# Binder variants against UPF0225 protein CGZ93_14680

The target is UPF0225 protein CGZ93_14680.

Target sequence: METSPECPCGGGTYADCCGPLLDGVRLAERAEELMRSRYTAFAVGDARHLLRTWHPRTRPESVSVDGIEWTGLEIVDTVAGTPGDEEGVVEFLAQHRIDGRPGTLHERSRFARRAGRWLYLDGAG

Starting binder: EEEEITFNLRELLFFLMILKNANGEGEYPYGTMTKKEFRKLKRKALDFFKDRPKIVESFEKVEKELQ

Predicted complex (target, then binder):
């Protein structure tokens, strides 16, 4: 039996954290879980997960996941986004490198639940 | 204290598209930005890369195309 690698998002092993969400085995119960899975999708190059978890109103035609290396994630704040909510906000810092230069993605991301699924809407502000 | 340069997701994805376009790769169809949004992104990206001439040229080329 092989052990699962650590999840890129820092929430545990991949199999116990984002793996089931990326594999479509279960849905995120909280907006934060969805956000972590999208970070992991960027990190492992899973554009399909990104597009299928994007709200139709704001979804791009495609998303490129190359050209950037993701090096860490920190959740700064959450507002709502619990199983009983229809909306949520997750504020985070995602560290990256582009052409060897370190930088930070900072966003207060809005999430909305549609037909029982949490979906990324856009950045607040 | 110095302000740090950070991007949100939309800005970052558009920034990466500009880098790809400058290298002769295909177009990234992420939608359009307003002129105000584009200028903000340009300032942030050029500060991030310390005004490298190739990056300056890339942003100026895209700016003309987004009219």
């Amino acid at each position: 039996m092989e052990t699962s690698p650590e999840c890129p998002c820092g929430g545990g092993t991949y199999a116990d954290c984002c793996g089931p969400l990326l594999d479509g085995v279960r849905l995120a119960e909280r907006a934060e879980e969805l956000m972590r899975s999208r970070y992991t999708a960027f990190a492992v190059g899973d554009a399909r997960h990104l597009l299928r978890t994007w709200h139709p109103r704001t979804r791009p035609e495609s998303v490129s996941v190359d050209g950037i290396e993701w090096t860490g994630l920190e959740i700064v704040d959450t507002v709502a986004g619990t199983p009983g909510d229809e909306e949520g906000v997750v504020e985070f810092l995602a560290q990256h490198r582009i052409d060897g230069r370190p930088g930070t993605l900072h966003e207060r991301s809005r999430f909305a639940r549609r037909a029982g699924r949490w979906l990324y809407l856009d950045g607040a502000g | 204290e110095e302000e740090e340069i950070t991007f949100n997701l939309r800005e970052l994805l558009f920034f990466l598209m500009i880098l790809k376009n400058a290298n002769g790769e295909g177009e990234y169809p992420y939608g359009t930005m307003t002129k105000k949004e584009f200028r903000k992104l340009k300032r942030k990206a050029l500060d991030f890369f310390k005004d490298r001439p190739k990056i300056v040229e890339s942003f100026e080329k895209v700016e003309k195309e987004l009219q």

All structures and binding effects described here are computed predictions, not experimental measurements.

Round 1. Phe49→Trp, in the binder's second helix, gives a far better predicted binder than the start. The phenylalanine lies against target Ile98 and Asp99, the tryptophan against Ile98 and Arg101, and the broader ring probably covers this patch better. The binder's Asp51 also gains a salt bridge to target Arg101, its Lys50 no longer sits near that like charge, and its Ile5 pairs backbones with target Thr104. This variant becomes the baseline.

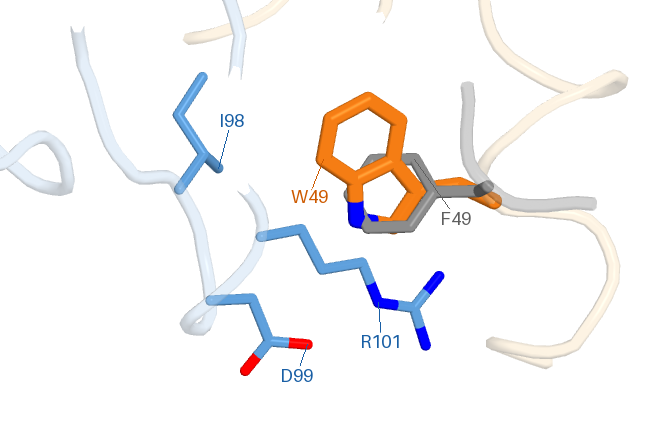
Phe49→Trp beside target Ile98, Asp99 and Arg101, with the old side chain gray, the new one orange and target residues blue. Each close-up shows one of several predicted models, with close polar atoms joined by dashes; only those that persist from model to model count as bonds in the text.

Round 2. Arg10→Lys and Asn21→Leu, both in the first helix, are together predicted to be helpful and are carried forward. Either side chain at position 10 only grazes target Glu107, and neither at 21 touches the target consistently, so the contacts do not explain the gain.

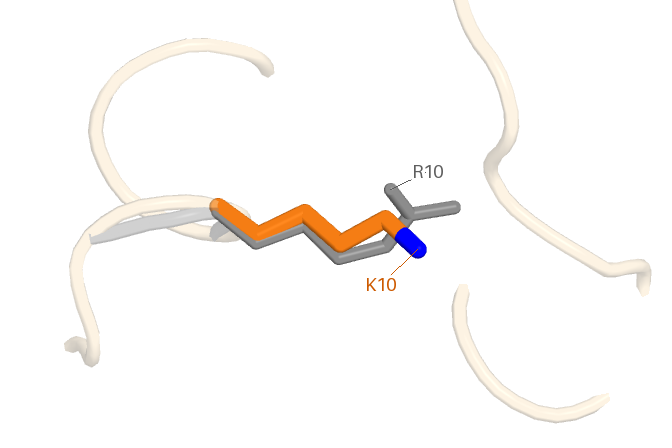
Arg10→Lys, with no target residue near enough to draw.

Round 3. Glu1→Gln, Glu4→Thr and Asp47→Lys make a better predicted binder, and all three join the baseline. Positions 1 and 47 have no lasting target contact, while Thr4, in the N-terminal loop, stays against target Pro102 without the glutamate's hydrogen bond to Thr104. Binder Phe7 now meets target His96, and binder Trp49 hydrogen-bonds to target Asp99. These contacts or the reduced negative charge may help, but no single mutation can be credited.

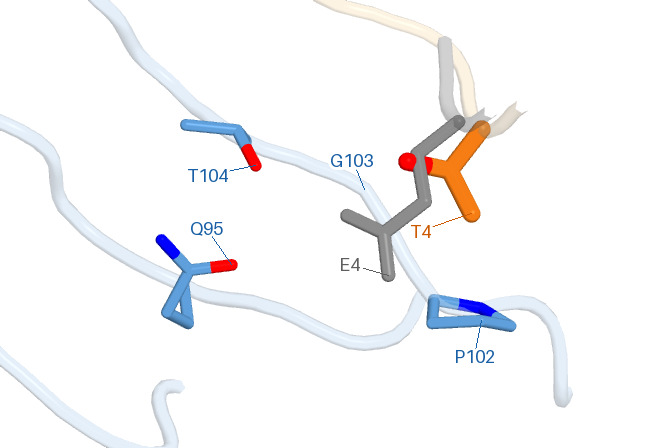
Glu4→Thr near target Gln95, Pro102, Gly103 and Thr104.

Round 4. Leu13→Tyr, Leu16→Asn and Lys20→Asn, along the first helix, are predicted to be very harmful as a set. Tyr13 keeps target Val63 and hydrogen-bonds to the Ser62 backbone, but loses Phe42. Asn16 keeps target Ile68 and exchanges Ile98 for hydrogen bonds to Ser64 and the Asp66 backbone. Asn20 loses the lysine's bonds to target Ser64 and Asp66. The new hydrogen bonds apparently cannot repay these losses.

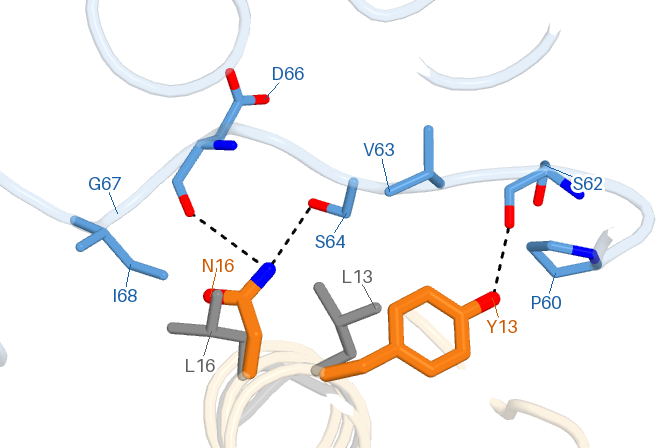
Leu16→Asn and Leu13→Tyr with target Ser62, Val63, Ser64, Asp66 and Ile68.

Round 5. Lys20→Asn alone is predicted to be harmless, though no improvement, so the baseline stays. The salt bridge to target Asp66 and hydrogen bond to Ser64 both go, perhaps cheaply because water competes for such polar partners. This points to the leucine replacements as the likely trouble in round 4.

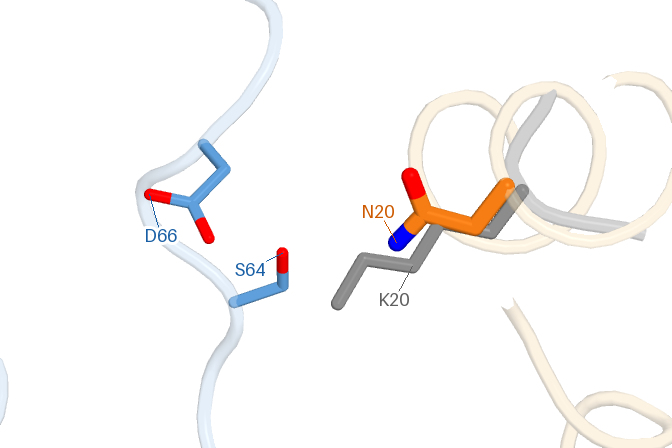
Lys20→Asn beside target Ser64 and Asp66.

Round 6. With Leu12→Val, Leu16→Tyr and Trp49→Tyr, the design is a poorer predicted binder than the baseline. The shorter Val12 keeps target Trp70 and meets His96, but no longer reaches Ile68 or Leu105. Tyr16 leaves target Ile98 and lies along the loop from Ser64 to Ile68. Tyr49 stays on target Arg101 and hydrogen-bonds to the Ile98 backbone, losing Asp99. Thinner hydrophobic packing is a plausible cause, though the three effects cannot be separated.

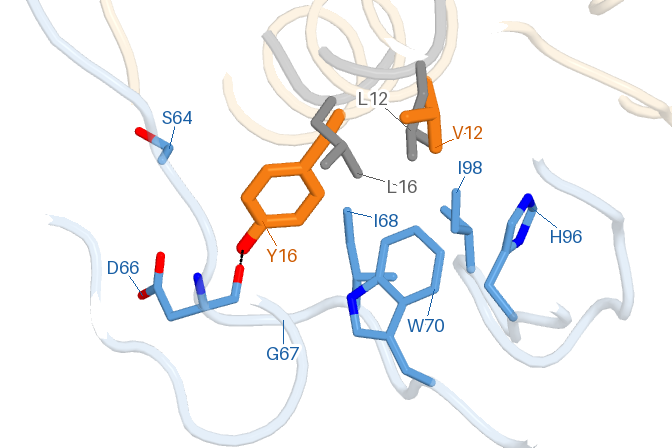
Leu16→Tyr and Leu12→Val among target Asp66, Ile68, Trp70, His96 and Ile98.

Round 7. Leu12→Gly with Leu19→Gln yields a much poorer predicted binder, which cannot be placed reliably on the target. In the baseline, Leu12 nestles among target Ile68, Trp70 and Leu105, whereas Leu19 only brushes Ile98. Glycine removes that packing and tends to loosen a helix, making it the likelier culprit, although it is not tested alone.

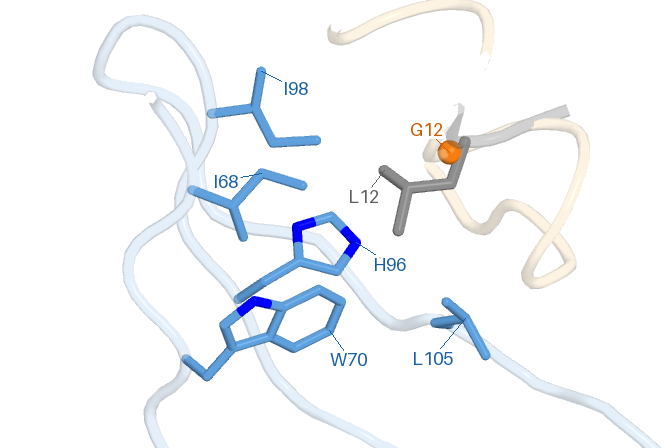
Leu12→Gly with target Ile68, Trp70, His96, Ile98 and Leu105.

Round 8. Ile5→Tyr, in the N-terminal loop, is predicted to be very harmful. The isoleucine pairs its backbone with target Thr104, and the variant has no dependable bound arrangement. Tyrosine could in principle make the same bond, so that contact does not explain the result; the bulky ring may disturb how the loop lies.

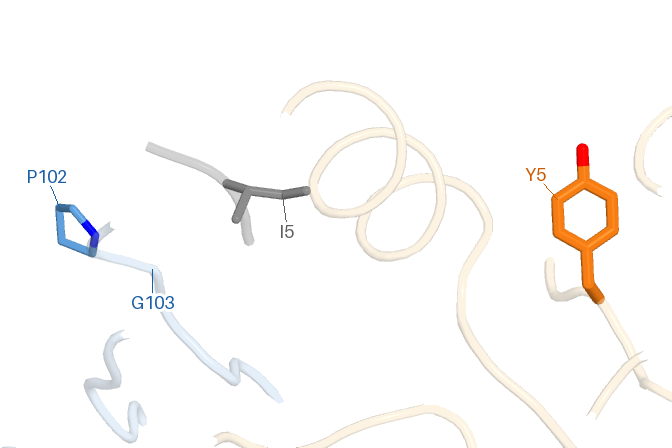
Ile5→Tyr laid onto the baseline pose, near target Pro102 and Gly103.

Round 9. Thr4→His is neither a better nor a poorer predicted binder, and is not adopted. Histidine keeps the contact with target Pro102, adds Gly103 and hydrogen-bonds to Thr104. Extra contacts at this end of the binder seem to be worth little.

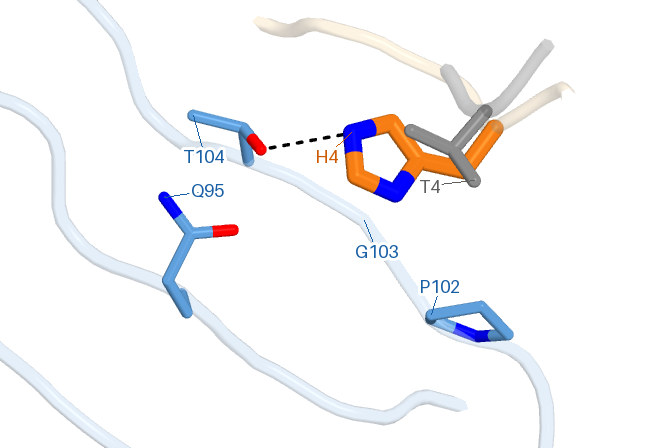
Thr4→His alongside target Gln95, Pro102, Gly103 and Thr104.

Round 10. Combining Asn8→Val, Leu9→Asn and Asp51→Tyr produces a far poorer predicted binder, with no trustworthy model of the complex. In the baseline, Asn8 only skims the target and Asp51 pairs with target Arg101. Leu9, in the first helix, sits in a pocket of target Phe42, Trp54, Leu105 and Tyr120. A polar amide should suit that pocket badly, but the other mutations may contribute.

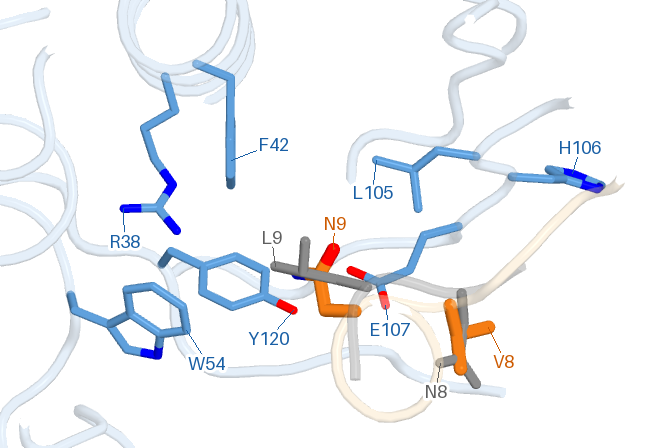
Leu9→Asn and Asn8→Val laid onto the baseline pose, with target Phe42, Trp54, Leu105, His106 and Tyr120.

Round 11. Phe15→Val, in the first helix, is predicted to be very harmful on its own. The ring rests on target Ile98, while valine makes no persistent target contact. Target Arg101 also packs against binder Phe48 instead of Trp49. Phe15 probably both covers Ile98 and helps position the binder's second helix.

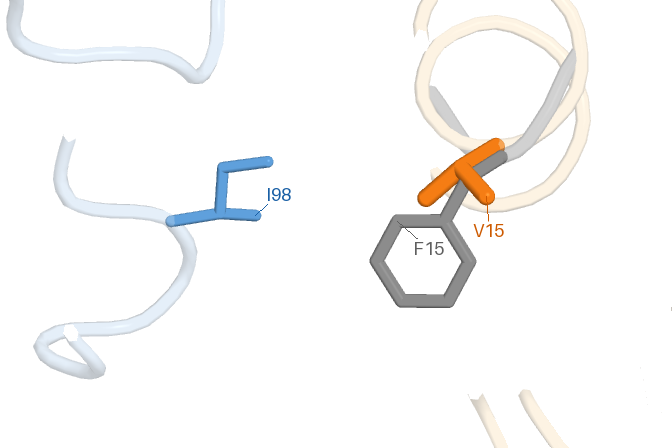
Phe15→Val next to target Ile98.

Round 12. Thr4→Val is predicted to be harmless but brings no gain, so threonine stays. The similarly shaped valine keeps target Pro102 and adds Gly103, which suggests that the threonine hydroxyl is dispensable.

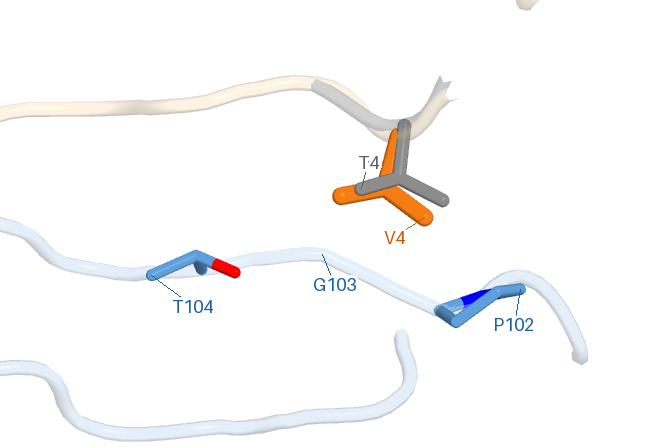
Thr4→Val near target Pro102, Gly103 and Thr104.

Round 13. The variant carrying Leu16→Lys and Arg52→Phe is a poorer predicted binder. Like asparagine earlier, Lys16 keeps target Ile68 and bonds to Ser64 and the Asp66 backbone, but leaves Ile98. Phe52 cannot form the salt bridge to target Asp99. Binder Trp49 also loses its hydrogen bond to that aspartate, and binder Leu12 slips off target Leu105. Lost hydrophobic packing may again be responsible.

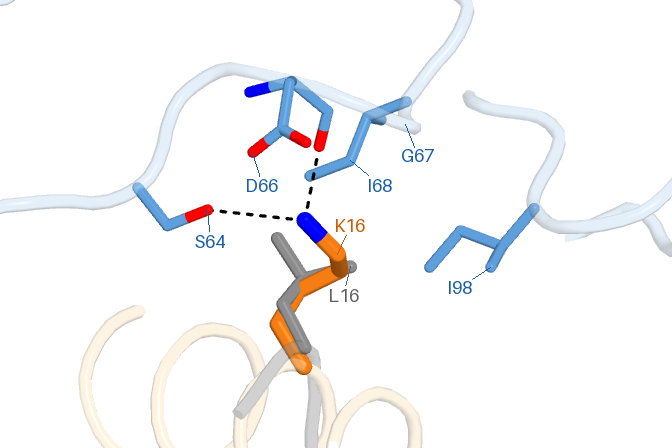
Leu16→Lys with target Ser64, Asp66, Ile68 and Ile98.

Round 14. Ile5→Thr gives an about equally good predicted binder, leaving the baseline unchanged. The backbone pairing with target Thr104 survives, with some reshuffling elsewhere: target His96, for example, meets binder Leu12 rather than Phe7. Set beside the tyrosine result, this suggests that a compact, beta-branched shape matters more here than hydrophobicity.

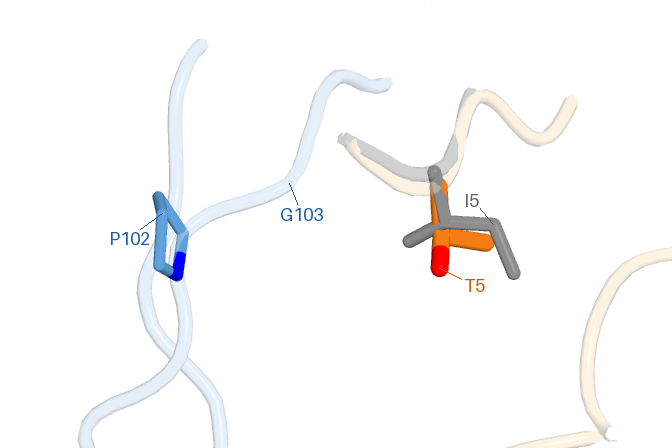
Ile5→Thr beside target Pro102 and Gly103.

Round 15. Together, Leu9→Ala, Phe15→Leu and Trp49→Val are predicted to be very harmful, and no reliable placement emerges. All three shrink side chains that pack in the baseline, against the target's Phe42 pocket, Ile98 and Arg101. The loss of so much nonpolar surface probably accounts for the result, with each mutation's share unknown.

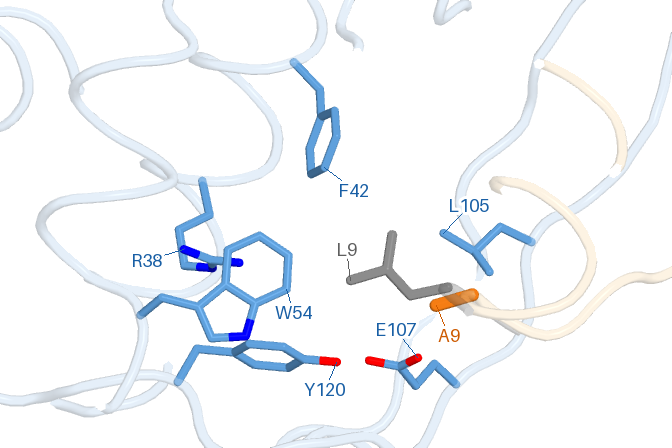
Leu9→Ala among target Phe42, Trp54, Leu105 and Tyr120.

Round 16. Leu9→Arg makes a poorer predicted binder. Arginine forms a salt bridge with target Glu107 and a hydrogen bond to Tyr120, but gives up the leucine's packing against Phe42, Trp54, Leu105 and Tyr120. Binder Leu13 also loses target Val63. Even a charge with a partner seems a poor substitute for filling this nonpolar pocket.

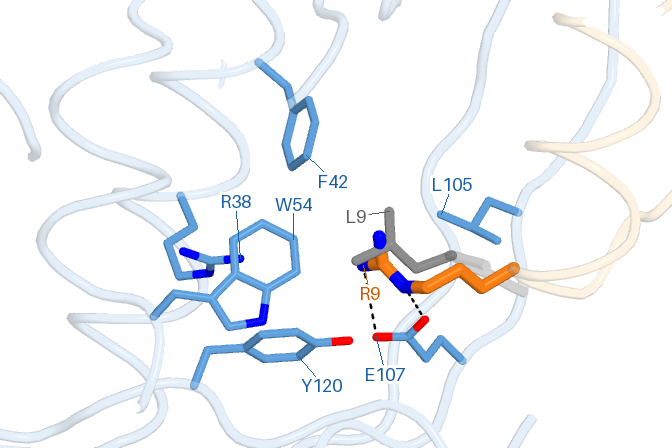
Leu9→Arg with target Phe42, Trp54, Leu105, Glu107 and Tyr120.

Round 17. Leu9→Trp paired with Phe48→Tyr is predicted to be very harmful. Trp9 keeps most of the target pocket and adds packing with Phe92 and Glu107, but loses Trp54. Tyr48, in the second helix, retains the backbone hydrogen bond to target Arg101. The contacts hardly explain so large a drop; the indole may be too bulky, or the new hydroxyl poorly accommodated.

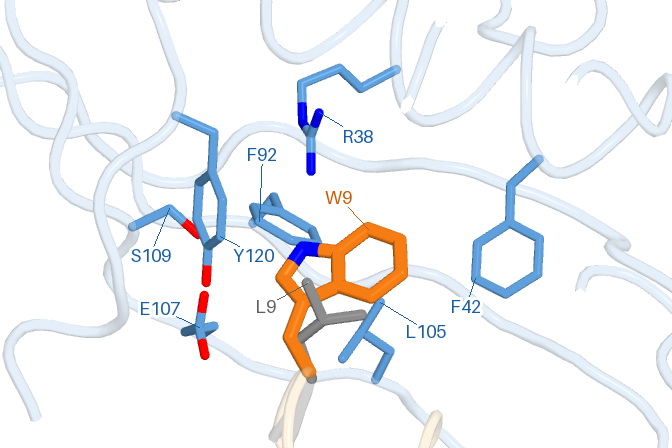
Leu9→Trp among target Phe42, Phe92, Leu105, Glu107 and Tyr120.

Round 18. Phe7→Ser and Arg52→Lys result in a much poorer predicted binder, whose position on the target is uncertain. In the baseline, Phe7 leans on target His96 and pairs its backbone with Thr104 and His106. Since lysine preserves the charge at 52, the likelier cause is losing a ring that steadies this pairing.

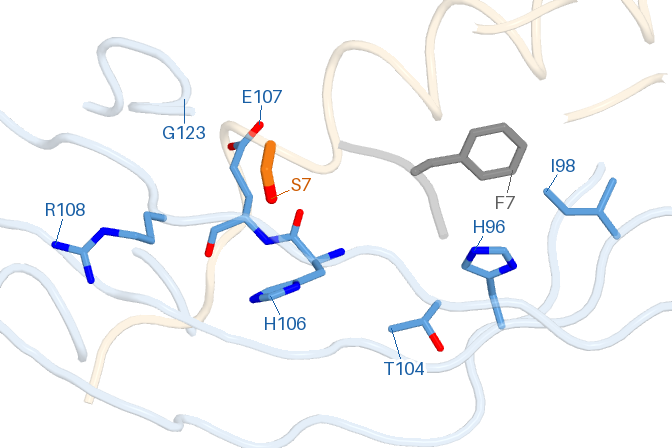
Phe7→Ser laid onto the baseline pose, near target His96, Ile98, Thr104 and His106.

Round 19. Arg52→Asn, in the loop after the second helix, is predicted to be harmless, without displacing the baseline. The salt bridge to target Asp99 disappears, as does binder Asp51's bridge to target Arg101, but so does the like-charge approach of the two arginines. These effects may cancel, or each may be small. That makes position 52 a less likely cause in rounds 13 and 18.

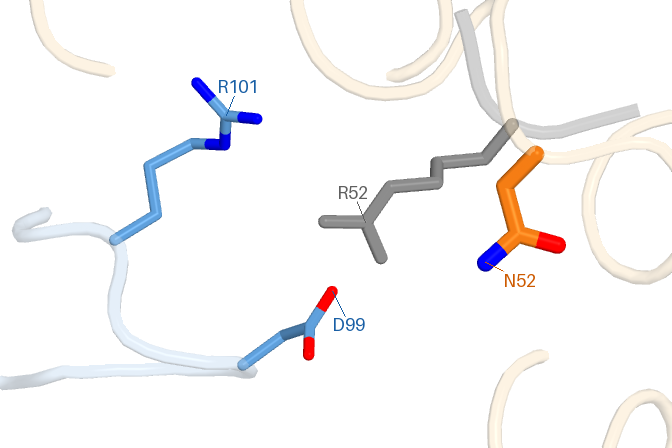
Arg52→Asn beside target Asp99 and Arg101.

The best design overall is the round 3 baseline, a far better predicted binder than the start, with a confidently modelled interface. It carries Glu1→Gln, Glu4→Thr, Arg10→Lys, Asn21→Leu, Asp47→Lys and Phe49→Trp.

Final binder: QEETITFNLKELLFFLMILKLANGEGEYPYGTMTKKEFRKLKRKALKFWKDRPKIVESFEKVEKELQ

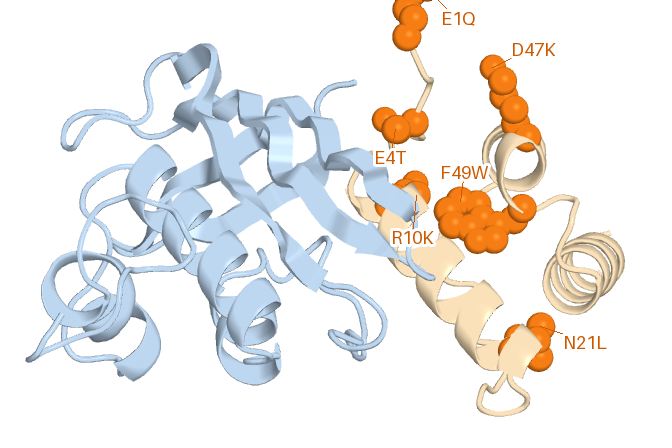
The final complex, with the target pale blue, the binder pale orange and side chains that differ from the start as orange spheres.

Against this target, the predictions favor a well-fitted hydrophobic face on the binder's first helix. That means leucine at 9 for the target pocket of Phe42, Trp54, Leu105 and Tyr120, and phenylalanine at 15 for target Ile98. Leucines at 12, 13 and 16 are also favored, covering target Val63, Ile68, Trp70 and their neighbours, though that evidence comes from combined mutations. On the second helix, tryptophan at 49, against target Ile98, Asp99 and Arg101, gives the clearest single predicted gain.

The binder's N-terminal loop does best in the models when its backbone pairs with target Thr104 and His106, with a compact branched residue at 5 and probably an aromatic one at 7. Position 4 tolerates variety, and the salt bridges from 20 and 52 each appear dispensable. The predictions argue against shrinking the hydrophobic anchors, placing a bulky ring at 5 or possibly 9, and trading nonpolar packing for hydrogen bonds or charge pairs.